The starting design is a 63-residue minibinder that sits along a strand of its target, a UspA domain-containing protein from Lactobacillaceae.

Target: MYEKLLVPLDGSENASAALSEAIDLAKHFSSTLVLVSVANDQSYTQYGAIFGQDIIEHMREDAEKILSAAETKVKSAGVNVETHFVVGIPKQAIADSLPETYGTTLTVIGKSGVHGLNRAIMGSTTAYVISHSSTNVMVVNEPN

Starting design: MKDKDLTFEEALELAYASGKYTIRAVDEDELLELIESYDPSKYIFLQGKKDGKPSNAFIITRD

Backbone model:
């Protein structure tokens, strides 16, 4: 049924809530979680050109720390997990290319990401994924 | 129980086979509007897809 679930992560509390919900789903459906962090390829390249390779390495390291912490949480819950760092266009990757690449059939995503400073507004990536995802979508909101 | 003839795998198997959730069927436009409203009781939103196009959507509320 849902053998693989896609879980985009960016370090936000909404993404953390989505991960927790995905763990509960995976226990119920015996699913594998596919955790992804997608760096925007134009920002990634532009920051390297302006600020040098050190900032690029810190950006990648920060993303990999997020993925590693989430992987540990998933494994400690007894759930199978993969992690992937990807450079691309986040909304298009999450909506289409990553589900195809990793064989996921449900995407579990937070209402907004780290850059969603207005908490009442849904993130543009999440809105795009709801409308354009090739697979089913679950959106998780952190109650305050 | 016929909230829009369920599915999206019968509203995620009636919200993880516990019955602890309230399930309401909505369409995509209503889903998008409700996600943006501030409501601490609404924390899981489902948008189904069939052949890459929107299908049934649901709101799942706990407690």
């Amino acid at each position: 049924m849902y053998e693989k679930l896609l879980v985009p992560l960016d370090g936000s509390e909404n993404a953390s809530a989505a991960l927790s919900e995905a763990i509960d789903l995976a226990k119920h459906f015996s699913s594998t979680l596919v955790l992804v962090s997608v760096a925007n390829d134009q920002s990634y390249t532009q920051y390297g050109a302006i600020f040098g390779q050190d900032i690029i390495e810190h950006m990648r390291e920060d993303a990999e720390k997020i993925l590693s912490a989430a992987e540990t949480k998933v494994k400690s819950a007894g759930v199978n997990v993969e992690t992937h760092f990807v450079v691309g266009i986040p909304k298009q990757a999450i909506a289409d290319s990553l589900p195809e690449t990793y064989g996921t059939t449900l995407t579990v995503i937070g209402k907004s990401g780290v850059h969603g400073l207005n908490r009442a507004i849904m993130g543009s990536t999440t809105a795009y994924v709801i409308s354009h995802s090739s697979t089913n979508v679950m959106v998780v909101n952190e109650p305050n | 129980m016929k909230d829009k003839d369920l599915t999206f795998e019968e509203a995620l198997e009636l919200a993880y086979a516990s019955g602890k959730y309230t399930i309401r069927a909505v369409d995509e436009d209503e889903l998008l509007e409700l996600i943006e409203s501030y409501d601490p009781s609404k924390y899981i939103f489902l948008q189904g897809k069939k052949d890459g196009k929107p299908s049934n959507a649901f709101i799942i509320t706990r407690d």

All structures and outcomes here are computed predictions, untested by experiment. The binder's second strand pairs backbones with target Val137, Val139 and Asn141. Its first helix rests against target Met122 and Ile130, while a loop covers target Tyr2, Leu25 and Phe29. Each candidate swaps binder residues in the working design, the best so far, and its swaps carry forward only where stated.

## Candidate 1

Tyrosine goes in place of Phe8, which touches target Tyr2, Leu106 and Asn136, and serine in place of Lys49, which hydrogen-bonds to the backbone of target Ile130 and Ser131. The modelled interaction gets weaker. Tyr8 bonds to target Val137 but leaves Tyr2. Ser49 bonds to target Ser133, probably too short to reach lysine's partners.

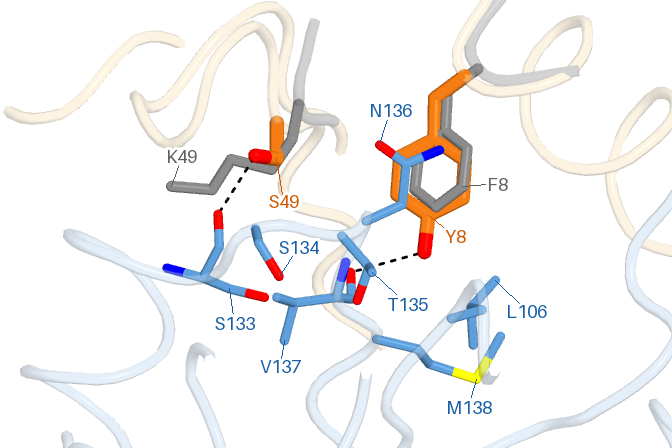
Serine in place of Lys49 and tyrosine in place of Phe8 (old gray, new orange), beside target Leu106, Ser133 and Val137 (blue). Only one of the repeated predictions is pictured each time, with dashes for its possible hydrogen bonds; only those that persist from model to model count as bonds in the text.

## Candidate 2

Histidine goes in place of Tyr21, which grazes target Glu21, and glutamate in place of Lys49, bonded to target Ile130 and Ser131. The modelled interaction becomes far weaker, with no reliable placement. Glutamate cannot donate lysine's hydrogen bonds to backbone carbonyls, a plausible cause.

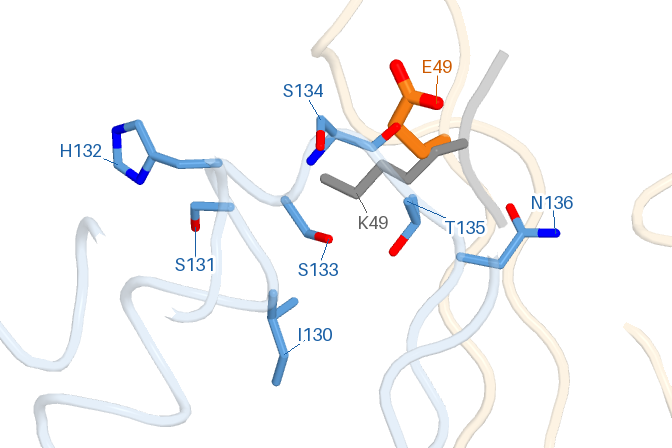
Glutamate in place of Lys49, near target Ile130 and Ser131.

## Candidate 3

The swaps are aspartate in place of Glu9 (touching target Met1 and Tyr2), phenylalanine in place of Ile35 (target Lys111 and Met122), serine in place of Tyr43 (target Asn141) and isoleucine in place of Gln47 (target Ile130 and Val137). Predicted strength hardly changes. These contacts persist, and Phe35 reaches target Ile130 as binder Leu32 leaves it, perhaps an even trade.

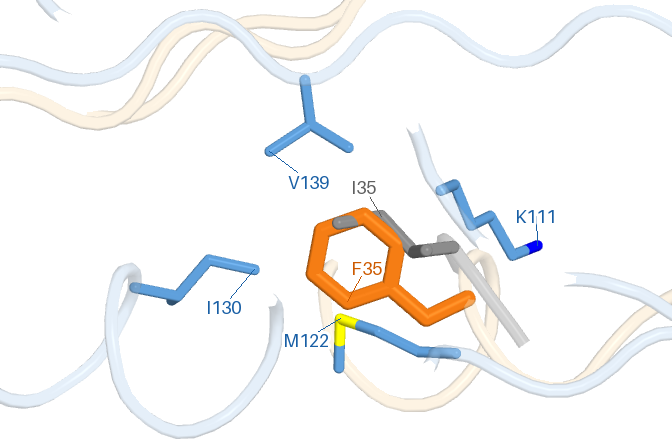
Phenylalanine in place of Ile35, among target Lys111, Met122 and Ile130.

## Candidate 4

Leucines go in place of Phe8 and Glu9 and alanine in place of Leu12, all neighbours of target Tyr2, with histidine in place of Tyr38, which has no steady partner. A weaker modelled interaction follows. Leu9 and Ala12 disengage, suggesting that the loop covers its hydrophobic patch less well.

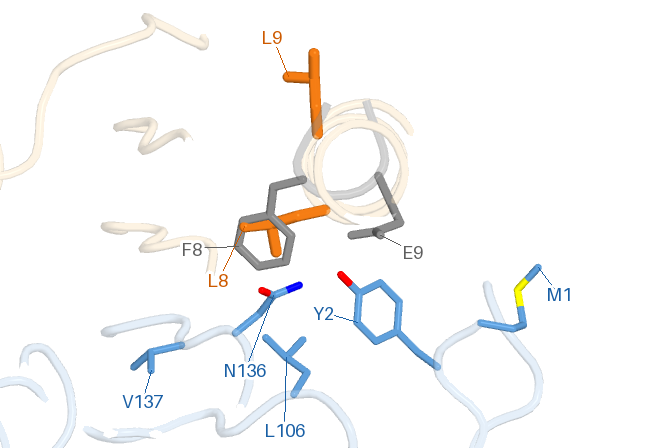
Leucines in place of Phe8 and Glu9, near target Met1, Tyr2 and Asn136.

## Candidate 5

Glutamate goes in place of Ser37, which brushes target Lys111, and threonine in place of Gly52, which skims target Ser133 and Ser134. The modelled interaction weakens. Neither new residue makes lasting contact, and binder Lys49 loses its bonds to target Ile130 and Ser131, suggesting an indirect cost.

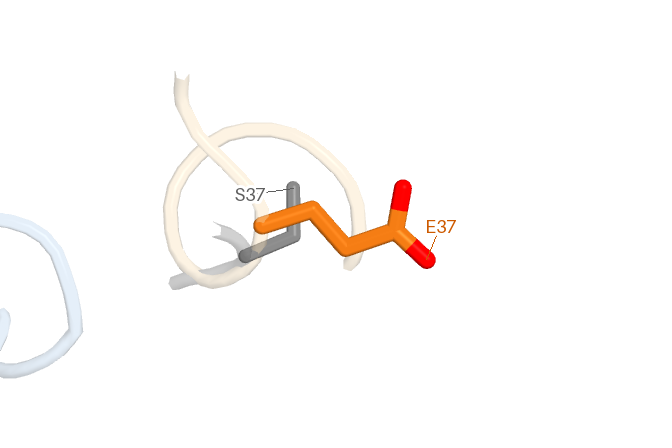
Glutamate in place of Ser37, with no target residue near enough to draw.

## Candidate 6

Serines go in place of Ala17, which grazes target His28, and the unengaged Asp39. Asparagine goes in place of Tyr43, paired with target Asn141, and isoleucine in place of Gln47, against target Ile130. The modelled interaction gets stronger, and all four swaps enter the working design. Ile47 nestles among target Ile130, Val137 and Val139, while binder Lys42 gains a salt bridge to target Glu21. Isoleucine suits that nonpolar surface, but candidate 3 includes it without benefit, so credit remains unassigned.

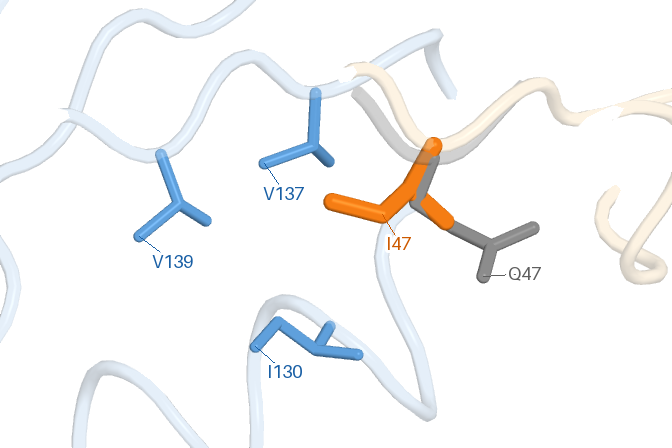
Isoleucine in place of Gln47, beside target Ile130, Val137 and Val139.

## Candidate 7

This candidate has phenylalanine in place of Tyr38, now against target Arg119, and glycine in place of Asn43, paired with target Asn141. The modelled interaction is weaker. Phe38 only brushes the target, and the Lys42 salt bridge disappears. Gly43 still pairs, but its flexibility may loosen the strand.

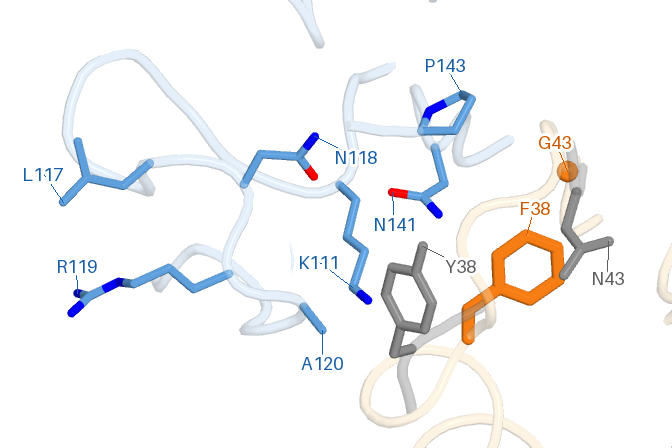
Glycine in place of Asn43 and phenylalanine in place of Tyr38, near target Arg119 and Asn141.

## Candidate 8

Valine goes in place of Leu12, which covers target Tyr2, Leu25 and Phe29, and tyrosine in place of Ile44, against target Glu21 and Met138. Together they weaken the modelled interaction. Val12 reaches only Phe29, and Tyr44 hydrogen-bonds to Glu21 but leaves Met138. Lost hydrophobic packing probably outweighs the new bond.

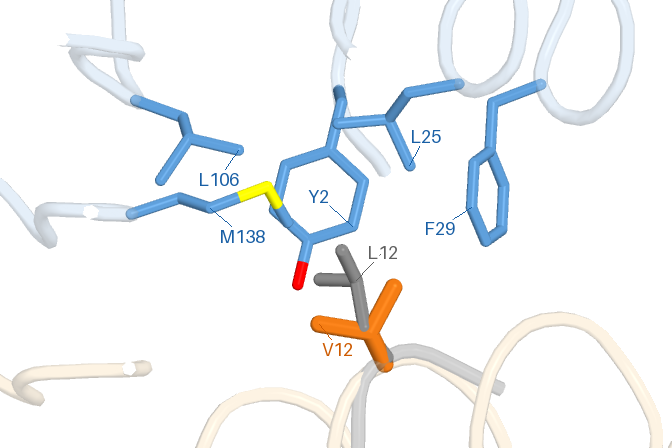
Valine in place of Leu12, facing target Tyr2, Leu25 and Phe29.

## Candidate 9

Glycine goes in place of Asn43, opposite target Asn141, and histidine in place of Ile47, among target Ile130, Val137 and Val139. The modelled interaction gets much weaker. Backbone pairing survives, but the His47 side chain meets only Ile130. Since candidate 7 shares the glycine and suffers less, the polar histidine is the likelier source of the extra loss.

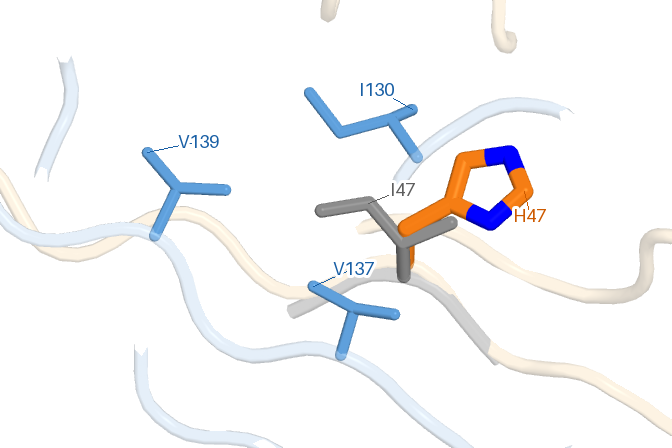
Histidine in place of Ile47, near target Ile130, Val137 and Val139.

## Candidate 10

The swaps are glutamate in place of Leu12 (touching target Tyr2, Leu25 and Phe29), leucine in place of Asn43 (target Asn141), serine in place of Phe45 (target Val139) and histidine in place of Arg62 (salt-bridged to target Glu21). The modelled interaction weakens sharply, leaving the binder's position uncertain. Removing two hydrophobic side chains and a complementary charge together may be responsible.

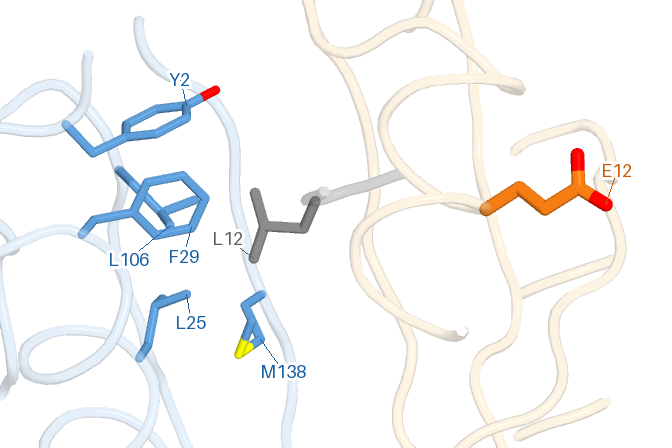
Glutamate in place of Leu12, overlaid on the earlier design's pose near target Tyr2, Leu25 and Phe29.

## Candidate 11

Proline goes in place of Glu28, now without a steady partner, and lysine in place of Pro40, which grazes target Pro143. A stronger modelled interaction results, and both swaps join the working design. Neither residue gains contacts, but binder Leu32 settles against target Met122 and Ile130, and the backbone of binder Tyr38 bonds to target Asn141. The helix may sit better, although other contacts are lost and the cause is unclear.

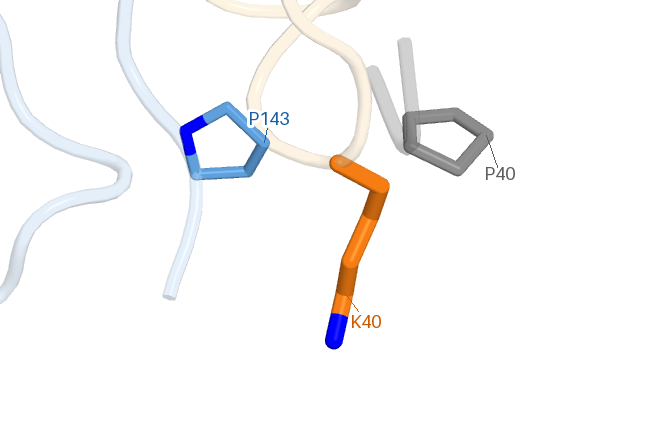
Lysine in place of Pro40, beside target Pro143.

## Candidate 12

This candidate has tyrosine in place of Phe8 (touching target Leu106 and Asn136), lysine in place of Leu12 (target Tyr2, Leu25 and Phe29), serine in place of Gly48 (grazing target Asn136) and glutamate in place of Arg62 (salt-bridged to target Glu21 and Asp24). The modelled interaction gets weaker. Ser48 still grazes, but the other three disengage. The loop appears to shift, and the target's acids probably repel Glu62.

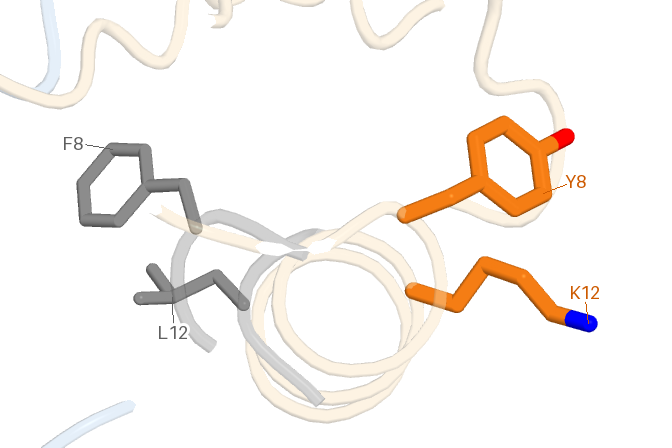
Lysine in place of Leu12 and tyrosine in place of Phe8, with the old binder overlaid on the new pose and no target residue within drawing range.

## Candidate 13

Leucine goes in place of Ile35, against target Lys111 and Met122, and glutamine in place of Asn43, paired with target Asn141. The modelled interaction stays about level. Leu35 lies against target Met122 and Val139, and both positions keep their backbone bonds, as might be expected of conservative swaps.

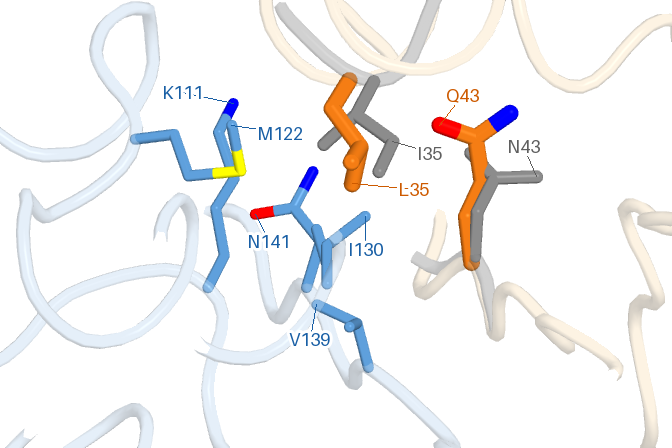
Leucine in place of Ile35 and glutamine in place of Asn43, near target Met122, Val139 and Asn141.

## Candidate 14

Aspartate goes in place of Glu9, which touches target Met1 and hydrogen-bonds to Tyr2, and isoleucine in place of the unengaged Val26. Little changes in predicted strength. Ile26 remains unengaged and Asp9 keeps glutamate's contacts, so the shorter acid apparently suffices.

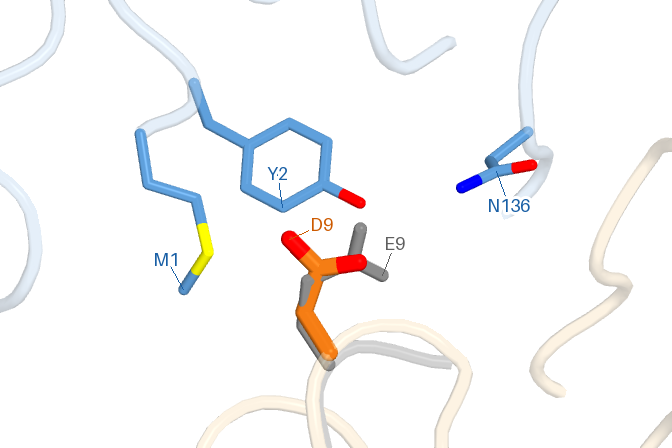
Aspartate in place of Glu9, beside target Met1 and Tyr2.

## Candidate 15

Tyrosine goes in place of Phe8, against target Leu106 and Asn136, and serine in place of Leu12, over target Tyr2, Leu25 and Phe29. The modelled interaction weakens. Both new residues lose contact, and binder Leu14 moves onto Tyr2 and Phe29, as it does in candidate 12. The patch seems to recruit another leucine at the cost of the loop's other contacts.

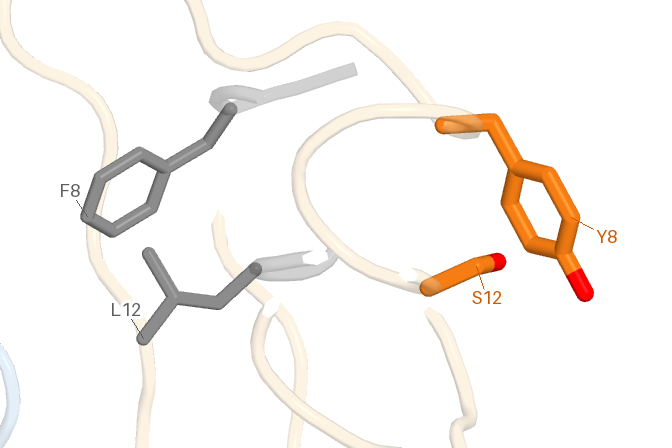
Serine in place of Leu12 and tyrosine in place of Phe8, with the old binder superposed on the new pose and no target residue close enough to show.

## Candidate 16

The swaps are asparagine in place of Tyr38 (bonded to target Asn141), aspartate in place of Ser39 (touching target Ala120), valine in place of Phe45 (target Val139) and tryptophan in place of Ile47 (target Ile130 and Val137). The modelled interaction comes out weaker. Backbone pairing holds, but packing against both target valines disappears. Val45 may be too small, and the bulky Trp47 may displace binder Leu32, which loses its contacts.

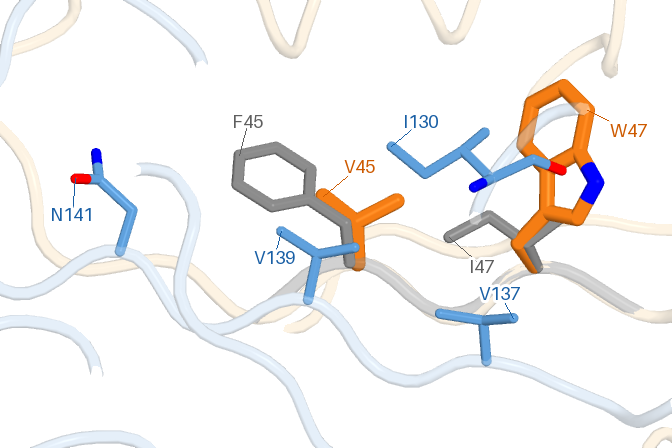
Tryptophan in place of Ile47 and valine in place of Phe45, near target Ile130, Val137 and Val139.

## Candidate 17

Valine goes in place of Phe8, against target Leu106 and Asn136, and arginine in place of Leu12, over target Tyr2, Leu25 and Phe29. The modelled interaction is about as strong as before. Val8 merely brushes Asn136, but Arg12 keeps Phe29 and forms a salt bridge with target Glu3, which may offset the lost packing.

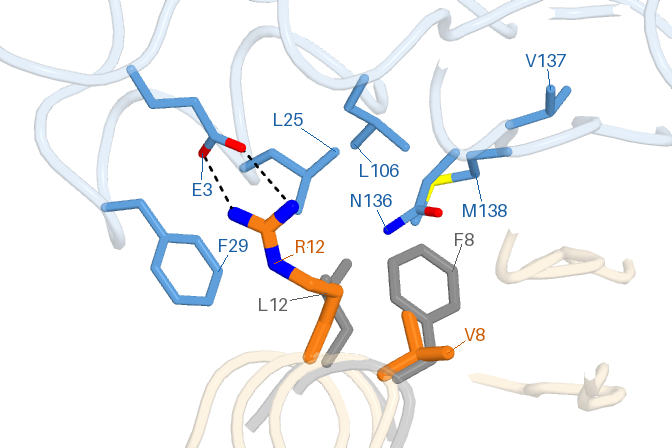
Arginine in place of Leu12 and valine in place of Phe8, near target Glu3, Phe29 and Asn136.

## Candidate 18

This candidate has glutamate in place of Tyr16 (touching target Glu21, Asp24 and Leu25), isoleucine in place of Leu32 (target Met122 and Ile130), tyrosine in place of Ser41 (target Asn141) and aspartate in place of Ile47 (target Ile130 and Val137). The modelled interaction is far weaker, and no dependable arrangement emerges. Likely causes are Glu16 facing other acids and Asp47 bringing charge to a nonpolar surface.

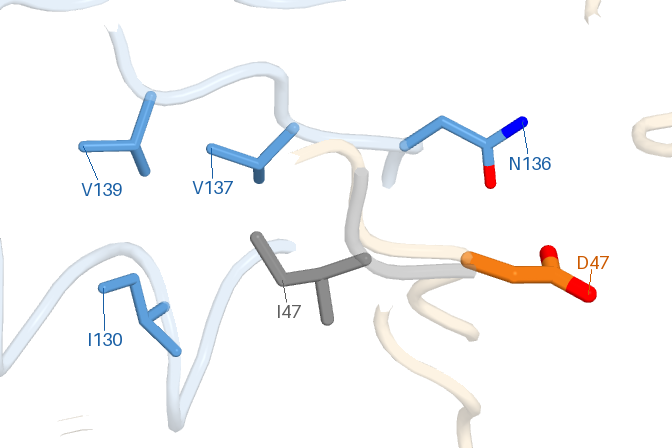
Aspartate in place of Ile47, near target Ile130, Val137 and Val139.

## The resulting design

The best design overall is candidate 11: MKDKDLTFEEALELAYSSGKYTIRAVDPDELLELIESYSKSKNIFLIGKKDGKPSNAFIITRD

It carries Ser17, Pro28, Ser39, Lys40, Asn43 and Ile47. Its interface is confidently predicted, and its modelled interaction is stronger than the starting design's.

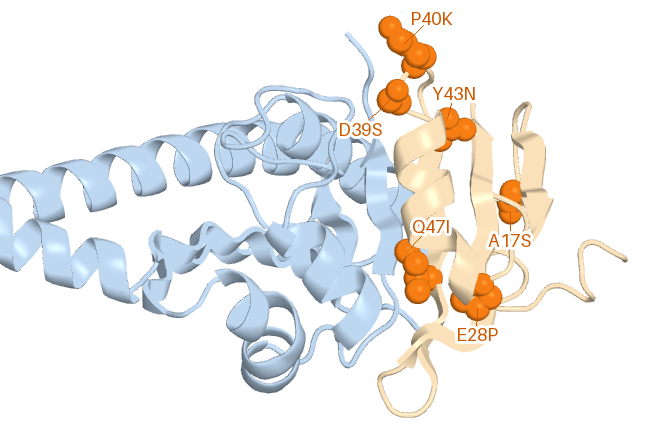
The whole final complex, with the target pale blue, the binder pale orange and side chains that differ from the start as orange spheres.

The predictions favor a binder strand paired with target Val137, Val139 and Asn141, bearing hydrophobic side chains at binder positions 44 to 47. Position 43 pairs through its backbone and accepts several residues, though both glycine candidates fare worse. Binder Lys49 supplies a long hydrogen-bond donor for the target backbone, and binder Leu32 and a hydrophobic residue at 35 cover target Met122.

In the binder's loop, the predictions favor Phe8, either acid at 9, and Leu12 over target Tyr2, Leu25 and Phe29, although Arg12 with Val8 does comparably. Binder Tyr16 and Arg62 complement target Glu21 and Asp24. Choices to avoid, each seen only alongside other swaps, include acids at binder positions 12, 16, 47, 49 and 62, small residues at 12 or 45, tyrosine at 8, and histidine or tryptophan at 47.